Client: Which surface of DNA topoisomerase 1 from *Pyrococcus furiosus* does this nanobody cover? The target is its Toprim domain, and both chains are numbered sequentially from their first residue.
Target sequence: MILVIAEKPNVARKIAMALAEVKPIKKTLFGVPYYELIRDGKRLIVASAVGHLYGLAPKNDFFGYPIFDVEWVPVYIAEKGKEYAKDYIKLLSVLSKRVREFIVACDYDTEGEVIGYTALKYACGVDPGVAKRMKFSALTK
Starting nanobody sequence: QVQLQESGGGLVQPGGSLRLSCAASGSVDSIIFMGWYRQPPGKQREWVATIFPVGYTYYADSVKGRFAISRDNAKNTVYLQMNDLKPEDTAVYYCNADSEYGDSWGQGTQVTVSS

Backbone model:
């Protein structure tokens, strides 16, 4: 079973519809949708982030000097108004336990690279280097 | 369902240390992350620390550098090492598990920091 991680929910829906040989099964956990489908005899789960799930923050409270020591922190801890991101992190963490392979389907730009990297490393707990990349426009062709 | 049992609370002098334990049982495989909250006298419950499955840890600013959260996966137990305790750390400490079935809470363990 393969987990496909899209950058945002509407992209995840489009990918699921494009990949599925029959209508994908939409499921919901923690109020967050994801999709199950079959393609070429393989079972896929298509889920998403919701933009950035993690942001950079100082490792300590030393604010009087240039900050050189930073860490990736869940945005729902680091920022007010980002509580919705917790459920997406929870979903990716749960789904990652059910699969053996990962595909990142985020945009080929700096923002998309960061979203995919942090989702894999921190939410899924895997080395981002083991995941394959998907070019969304090539898939729809 | 997840059941949580805290232990390790007590009376300690300022500057002292305590180690809290939280043993999880029941549907432990459904646990996504665990953490500690505390309720000071007459105040609302506040977040203290969280540990994620792969071992990443996060702390409230008020306890950074003094408290350390850790996990023993073999025992399904999470610990809170509390060092350099201050009177303002006096509270009932609650273990929390966020799971596929929702939040689970322990009954709490009292920590009192007094001269």
């Amino acid at each position: 079973m393969i987990l496909v991680i899209a950058e945002k929910p509407n992209v995840a829906r489009k990918i699921a519809m494009a990949l599925a040989e029959v209508k994908p099964i939409k499921k919901t956990l923690f109020g967050v949708p994801y999709y199950e489908l079959i393609r070429d005899g393989k079972r896929l789960i298509v889920a998403s982030a919701v933009g950035h799930l993690y942001g950079l923050a100082p490792k300590n409270d030393f604010f009087g000097y240039p900050i050189f020591d930073v860490e990736w922190v869940p945005v729902y801890i680091a920022e007010k108004g980002k509580e919705y991101a917790k459920d997406y992190i929870k979903l990716l963490s749960v789904l990652s336990k059910r699969v053996r392979e990962f595909i990142v389907a985020c945009d080929y730009d700096t923002e998309g690279e960061v979203i995919g990297y942090t989702a894999l490393k921190y939410a899924c707990g895997v080395d981002p280097g083991v995941a394959k990349r998907m070019k969304f426009s090539a898939l729809t062709k | 369902q997840v059941q949580l049992q805290e232990s390790g609370g007590g009376l300690v002098q300022p500057g002292g240390s305590l180690r809290l334990s939280c043993a999880a049982s029941g549907s432990v495989d459904s646990i996504i992350f665990m953490g500690w909250y505390r309720q000071p006298p007459g105040k609302q419950r506040e977040w203290v620390a969280t540990i994620f499955p792969v071992g990443y840890t996060y702390y409230a600013d008020s306890v950074k550098g003094r408290f350390a959260i850790s996990r023993d996966n073999a025992k399904n137990t999470v610990y809170l090492q509390m060092n350099d305790l201050k009177p303002e750390d006096t509270a009932v400490y609650y273990c929390n598990a966020d799971s596929e079935y929702g939040d689970s809470w322990g009954q709490g363990t009292q920590v009192t920091v007094s001269s």

Consultant: It covers a patch built from several helices, a strand and nearby loops. The helices offer target residues Ile77, Lys86, Lys90, Val94, Lys97 and Tyr122; the strand offers Trp72, Val73 and Pro74; the loops add Phe30 and Gly125. The patch is therefore partly greasy and partly positive. All three of the binder's loops reach it: Ile32 and Phe33 from CDR1, Phe52, Val54, Tyr56 and Tyr58 from CDR2, and Asp98 and Glu100 from CDR3. Everything here, contacts and changes in binding alike, is a computer model's prediction and not an observation.

Client: The first variant changes Phe52 to Gly in CDR2. What happens?

Consultant: This is a predicted gain, and the variant becomes the best design so far. Phe52 rests on the target's Pro74, and Gly52 has no steady contact. Its neighbours do more, though: Pro53 now meets Ser93, and Val54 reaches Tyr122. Tyr58 loses a side-chain hydrogen bond to the backbone of Trp72, while the binder's Asp61 no longer sits near the target's Asp61. Perhaps removing the bulky ring lets the rest of the loop settle closer.

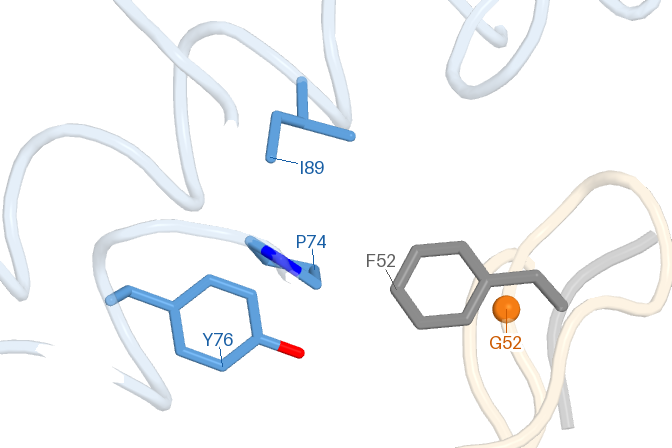
Phe52 to Gly, with the old side chain in gray, the new one in orange and target residues Pro74, Tyr76 and Ile89 in blue. Each close-up shows one of several predicted models, with close polar atoms joined by dashes; the text follows the consensus of the predictions, so the two can differ.

Client: Next, Tyr101 to Asp, in CDR3. Does the new charge matter?

Consultant: Predicted binding is essentially unchanged, so Tyr101 stays. Neither side chain has a steady contact with the target, which probably explains why even a swap from an aromatic ring to a negative charge makes so little difference.

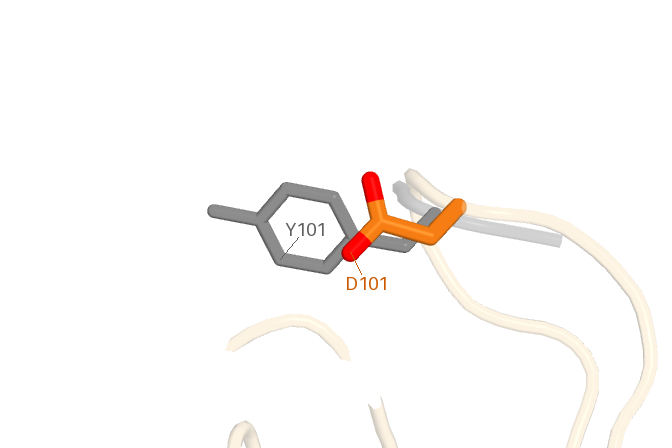
Tyr101 to Asp, with no target residue close enough to be drawn.

Client: Another variant makes two changes: Tyr56 to Gln in CDR2 and Ser99 to Tyr in CDR3. How does it fare?

Consultant: It brings a large predicted loss, and both original residues stay. In the best design so far, Tyr56 lies against the target's Tyr122, while Ser99 only grazes Phe30 and Lys90. The model cannot place the variant with confidence, so its new contacts can't be read. Gln gives up an aromatic ring and Tyr adds bulk beside the target; either could be at fault, and this variant can't separate them.

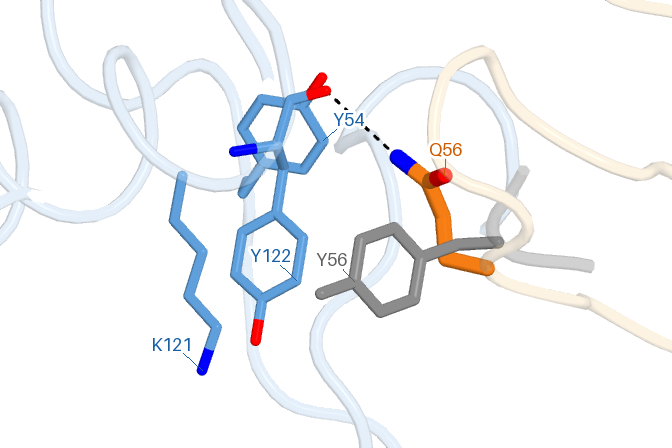
Tyr56 to Gln, near target residues Tyr54, Lys121 and Tyr122.

Client: What about Ile32 to Ala in CDR1 together with Tyr58 to Phe in CDR2?

Consultant: Predicted binding is much weaker, and neither change is kept. Ile32 fills a spot among the target's Phe30, Lys90 and Val94, and Tyr58 covers Val73, Pro74 and Ile77. With the pair changed, the model finds no placement it trusts. Ala is a much smaller greasy residue than Ile, and Phe lacks Tyr's hydroxyl, but how much each contributes to the loss is unknown.

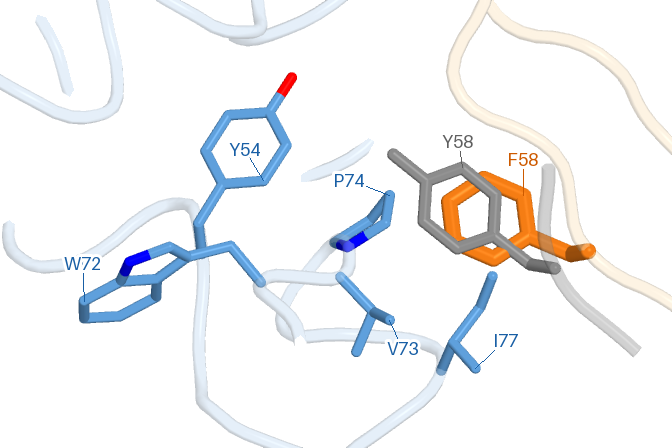
Tyr58 to Phe, near target residues Tyr54, Trp72, Val73, Pro74 and Ile77.

Client: Then Asp98 to Val, in CDR3?

Consultant: A large predicted loss follows, so Asp98 stays. Asp98 forms salt bridges with two lysines of the target, Lys86 and Lys90. Val carries no charge and cannot replace them, which is the likely reason for the loss. The variant's own placement is too uncertain to show what Val98 touches.

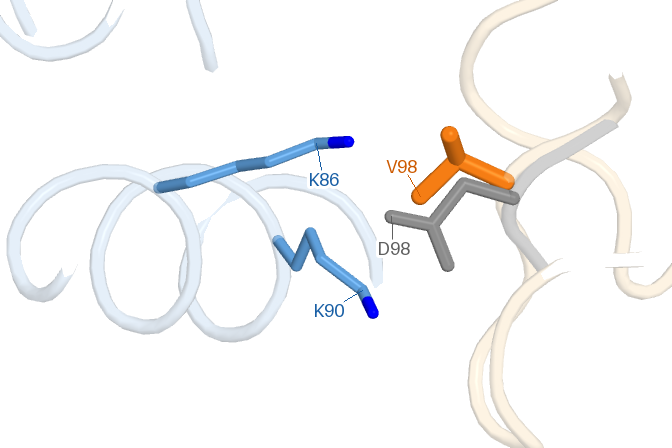
Asp98 to Val, laid onto the earlier design's pose, near target residues Lys86 and Lys90.

Client: The next variant pairs Phe33 to Ile in CDR1 with Tyr58 to Val in CDR2. What is the outcome?

Consultant: Predicted binding drops sharply, and the best design so far is unchanged. Phe33 is surrounded by the target's Tyr76, Lys86, Ile89 and Lys90, while Tyr58 covers Val73, Pro74 and Ile77. Both changes replace an aromatic ring with a smaller aliphatic side chain, which probably leaves these surfaces less well covered. The model gives no dependable pose, and the two effects can't be told apart.

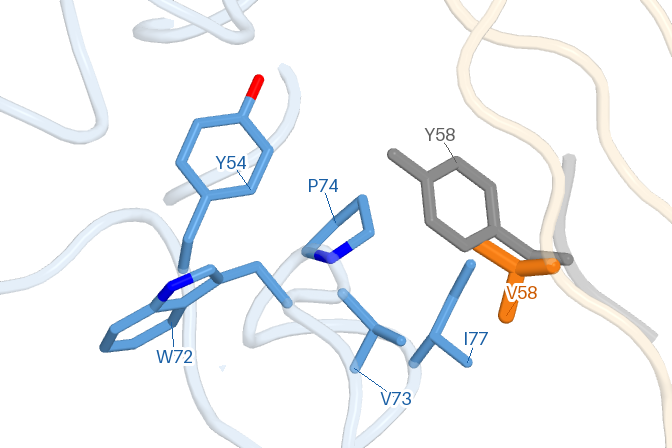
Tyr58 to Val, near target residues Tyr54, Trp72, Val73, Pro74 and Ile77.

Client: And Ser99 to Gln on its own?

Consultant: This single change causes a large predicted loss, so Ser99 stays. Ser99 makes only glancing contact with the target's Phe30 and Lys90, so lost contacts don't explain the result. Gln's extra length may be hard to fit at this point in CDR3, but without a confident pose that remains a guess.

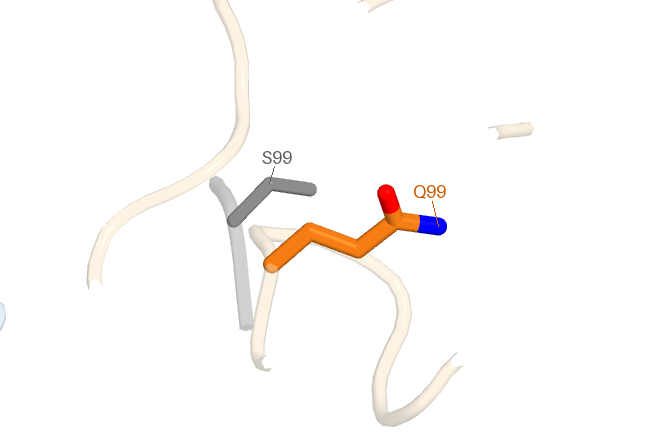
Ser99 to Gln, with no target residue close enough to be drawn.

Client: Another pair: Tyr56 to Phe in CDR2 and Ser99 to Gly in CDR3. What does the model say?

Consultant: There is a predicted gain, and both changes are carried forward. Phe56 keeps the contact with the target's Tyr122 and adds one with Lys121. Gly99 makes a hydrogen bond from its own backbone to Lys90. Ile32 loses its contact with Val94. Phe keeps the aromatic ring and Gly removes a side chain, and both seem to suit their places, but this variant alone doesn't show which one helps.

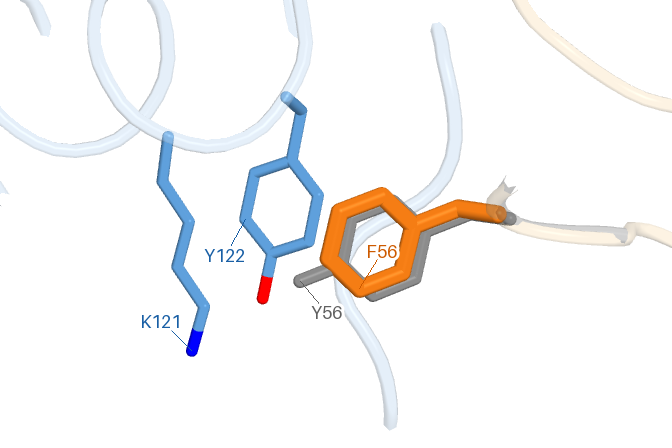
Tyr56 to Phe, near target residues Lys121 and Tyr122.

Client: Now Val54 to Gly, also in CDR2?

Consultant: Predicted binding is stronger again, and Gly54 joins the best design so far. Val54 touches the target's Tyr122, Ala123 and Gly125; Gly54 merely skims Tyr122 and Gly125. Meanwhile, the neighbouring Pro53 picks up Ala123, and Lys64 loses its contact with the target's Asp61. One inference is that the smaller residue makes room for Pro53 to sit against the helix.

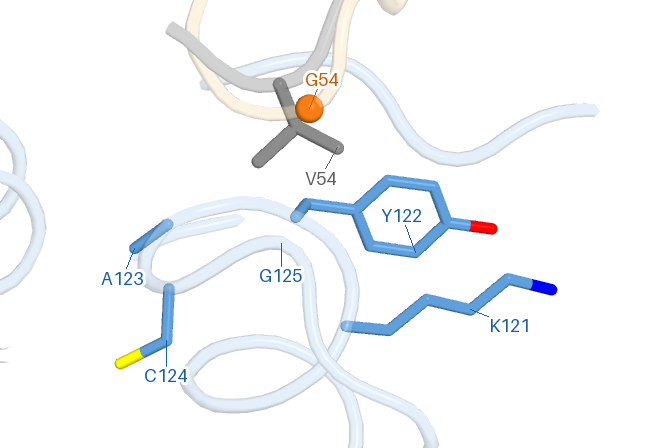
Val54 to Gly, near target residues Lys121, Tyr122, Ala123, Cys124 and Gly125.

Client: What does changing that Pro53 to Gly do?

Consultant: It produces a large predicted loss, and Pro53 stays. Pro53 sits against the target's Ser93 and Ala123, and Gly53 holds neither steadily. Ile32, over in CDR1, also loses Phe30. The likely reason is simple: Gly has no side chain to fill the space that Pro occupies.

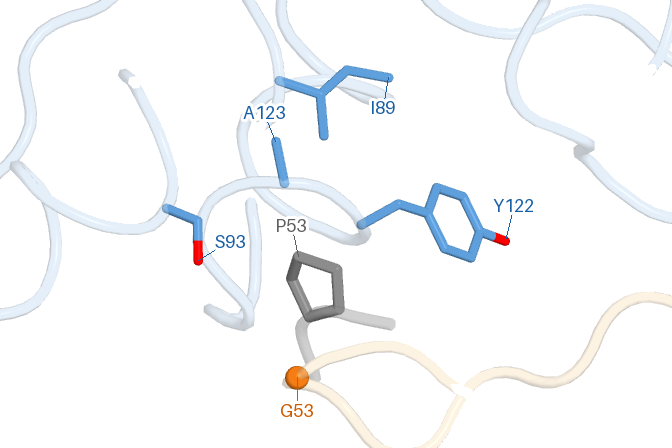
Pro53 to Gly, near target residues Ile89, Ser93, Tyr122 and Ala123.

Client: How about Thr50 to Ser with Tyr58 to Ile, both in CDR2?

Consultant: Predicted binding is far weaker, so both changes are dropped. Thr50 has only a slight contact with the target's Tyr76, whereas Tyr58 covers Val73, Pro74 and Ile77. Ile is greasy but lacks Tyr's ring and hydroxyl, which makes it the more likely source of trouble. The pairing leaves that unproven, and the variant's pose is too unsure to help.

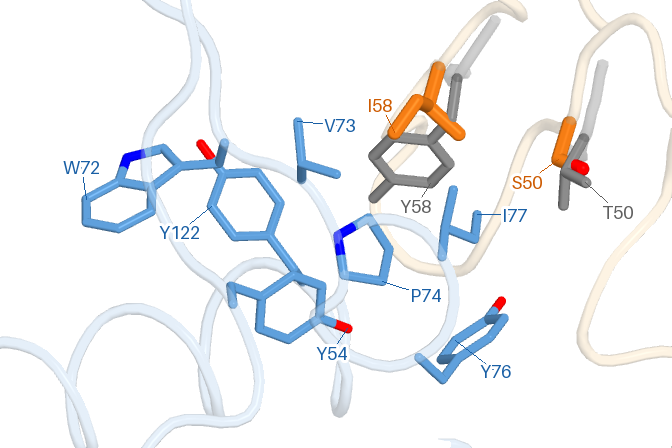
Tyr58 to Ile and Thr50 to Ser, near target residues Tyr54, Trp72, Val73, Pro74, Tyr76, Ile77 and Tyr122.

Client: Does Phe56 back to Tyr alter anything?

Consultant: Hardly: predicted binding stays about level, and Phe56 is kept. Either residue lies against the target's Lys121 and Tyr122, so the aromatic ring seems to matter more than the hydroxyl. This also suggests that much of the gain from the earlier pair came from Ser99 to Gly, although Val54 had not yet been changed at that point.

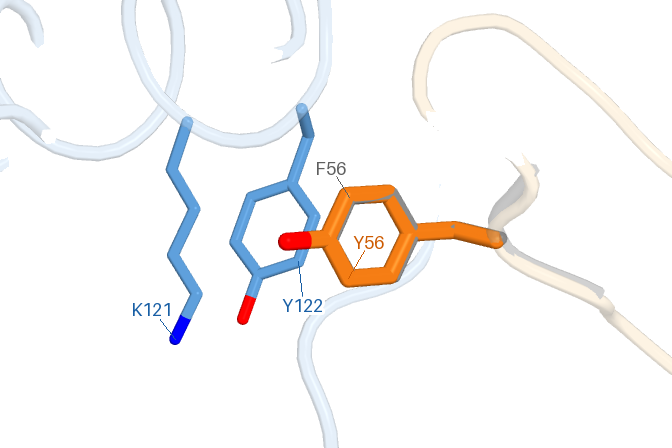
Phe56 to Tyr, near target residues Lys121 and Tyr122.

Client: Tyr101 to Asp comes up again, now in the improved design. Is the answer different?

Consultant: No, there is again no meaningful predicted change, and Tyr101 stays. Neither residue has a steady contact with the target. Gly99 does lose its backbone hydrogen bond to Lys90, yet the prediction barely moves, so that bond may add little by itself.

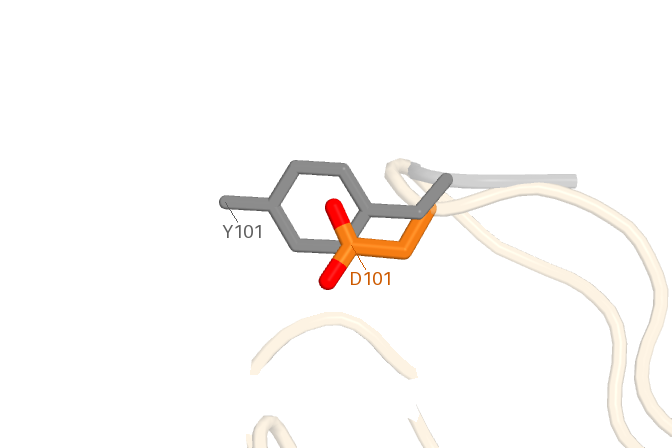
Tyr101 to Asp in the later design, with no target residue close enough to be drawn.

Client: What if Tyr58 becomes Trp, a larger aromatic?

Consultant: This gives a clear predicted loss, though not one of the largest, and Tyr58 stays. Trp58 still touches the target's Val73 and Pro74, and its side chain hydrogen-bonds to the backbone of Trp72, but it gives up Ile77. Elsewhere, Ile32 loses Phe30 and Pro53 loses Ser93. The larger ring system may push its neighbours out of their preferred positions.

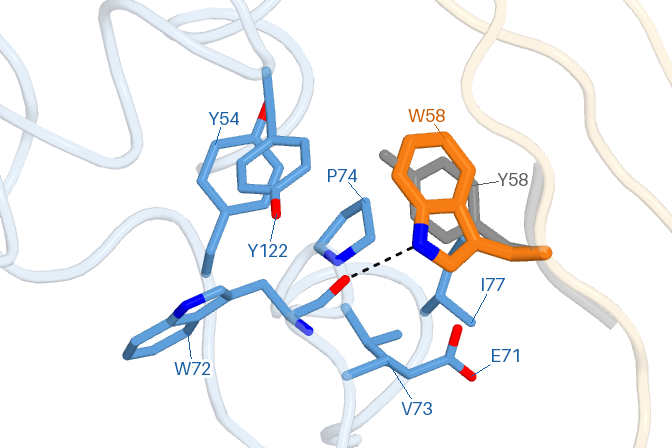
Tyr58 to Trp, near target residues Tyr54, Glu71, Trp72, Val73, Pro74, Ile77 and Tyr122.

Client: And Phe33 to Pro, in CDR1?

Consultant: The predicted loss is large, and Phe33 stays. Its ring touches the target's Tyr76, Lys86, Ile89 and Lys90. Pro is smaller and not aromatic, so it probably can't cover the same area. The model offers no reliable pose to check that against.

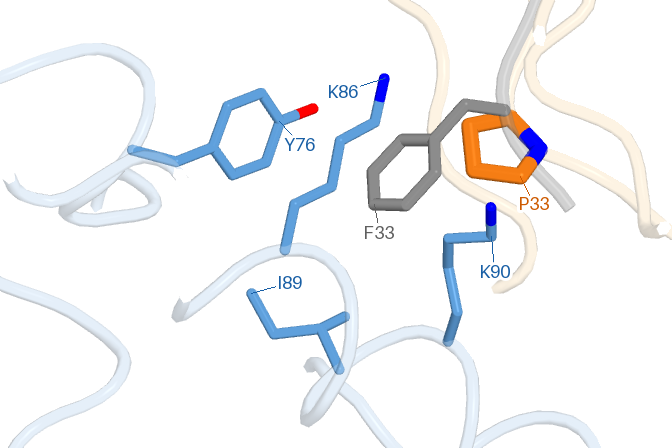
Phe33 to Pro, laid onto the earlier design's pose, near target residues Tyr76, Lys86, Ile89 and Lys90.

Client: Back in CDR2, how does Phe56 to Asn do?

Consultant: Much worse: the model predicts a large loss, and Phe56 stays. Asn is small and polar, and it brings no ring to lay against the target's Lys121 and Tyr122. That is the probable cause, although the variant's contacts can't be read with confidence.

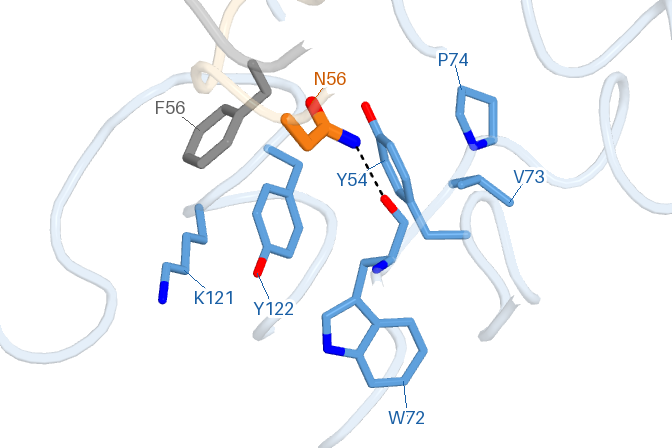
Phe56 to Asn, near target residues Tyr54, Trp72, Val73, Pro74, Lys121 and Tyr122.

Client: Would Arg at 56, long and charged, behave differently?

Consultant: It fares no better in kind: predicted binding is again far weaker, and Phe56 is retained. Arg has length but no aromatic ring, and its positive charge would come near the target's Lys121, a likely source of repulsion. Here too, the pose is not dependable.

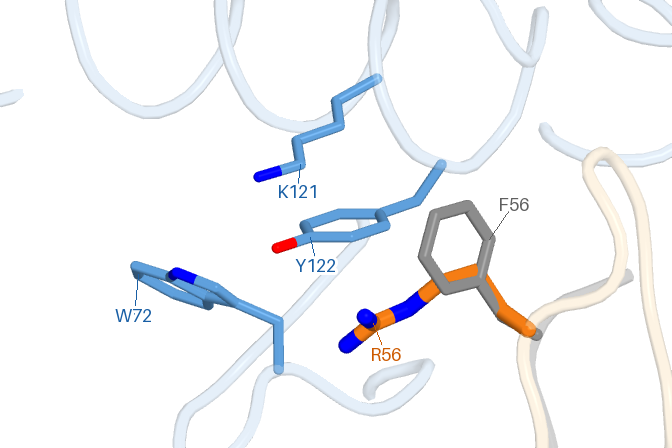
Phe56 to Arg, near target residues Trp72, Lys121 and Tyr122.

Client: What about Asp29 to Phe in CDR1 combined with Pro53 to Ala in CDR2?

Consultant: The pair brings a large predicted loss, and neither change is adopted. Residue 29 only brushes the target's Lys97, before and after. Ala53 keeps Ala123 but loses Ser93, while Ile32 loses Phe30 and Phe33 loses Ile89. Ala may be too small to do Pro's job, in line with the result for Gly53, but a share of the loss could belong to Phe29.

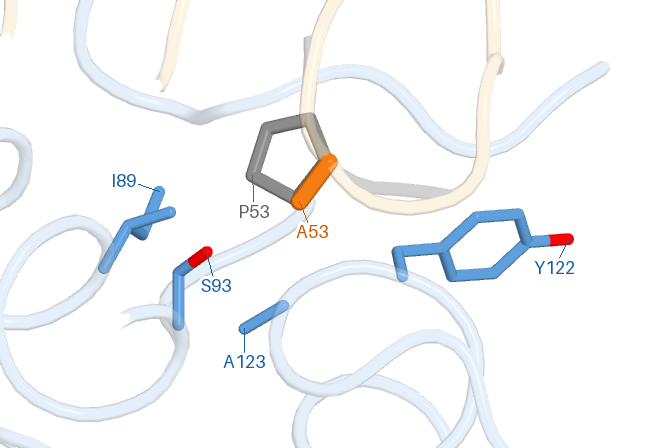
Pro53 to Ala, near target residues Ile89, Ser93, Tyr122 and Ala123.

Client: Which design stands at the end?

Consultant: The one carrying Phe52 to Gly, Val54 to Gly, Tyr56 to Phe and Ser99 to Gly. Its predicted binding is much stronger than the starting design's, and the model is moderately confident in its interface.
Final nanobody sequence: QVQLQESGGGLVQPGGSLRLSCAASGSVDSIIFMGWYRQPPGKQREWVATIGPGGFTYYADSVKGRFAISRDNAKNTVYLQMNDLKPEDTAVYYCNADGEYGDSWGQGTQVTVSS

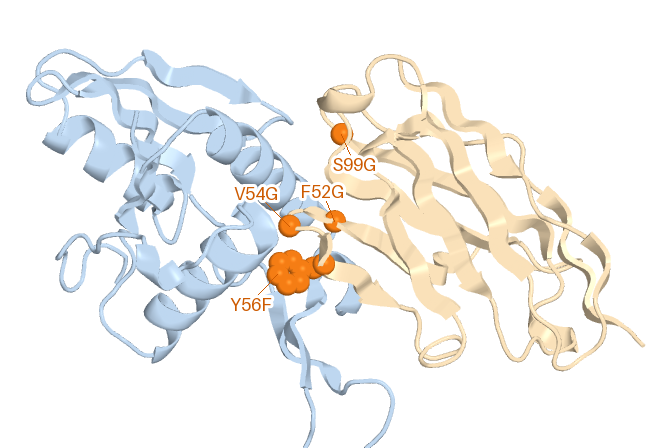
The whole final complex, with the target in pale blue, the binder in pale orange and the side chains that differ from the start as orange spheres.

Client: So what does this target want from a binder?

Consultant: The predictions favor aromatic side chains at three binder positions. Position 56 takes Phe or Tyr against the target's Lys121 and Tyr122, and polar or charged replacements there do badly. Position 58 favors Tyr over Val73, Pro74 and Ile77: Trp alone is worse, and Phe, Val and Ile all fail, though only alongside other changes. Position 33 favors Phe among Tyr76, Lys86, Ile89 and Lys90.

Position 98 needs a negative charge for Lys86 and Lys90, and Asp provides it. Pro53 is worth keeping against Ser93 and Ala123. Ile32 probably matters beside Phe30 and Val94, but its only replacement came with a second change.

Between these anchors, the predictions favor very little bulk. Gly does well at 52 and 54, and apparently at 99, where Gln is harmful and Tyr is suspect. Position 101 tolerates Tyr or Asp, so it offers little to gain. The things to avoid are losing the rings at 33 and 56, removing the charge at 98, shrinking Pro53, and crowding position 99.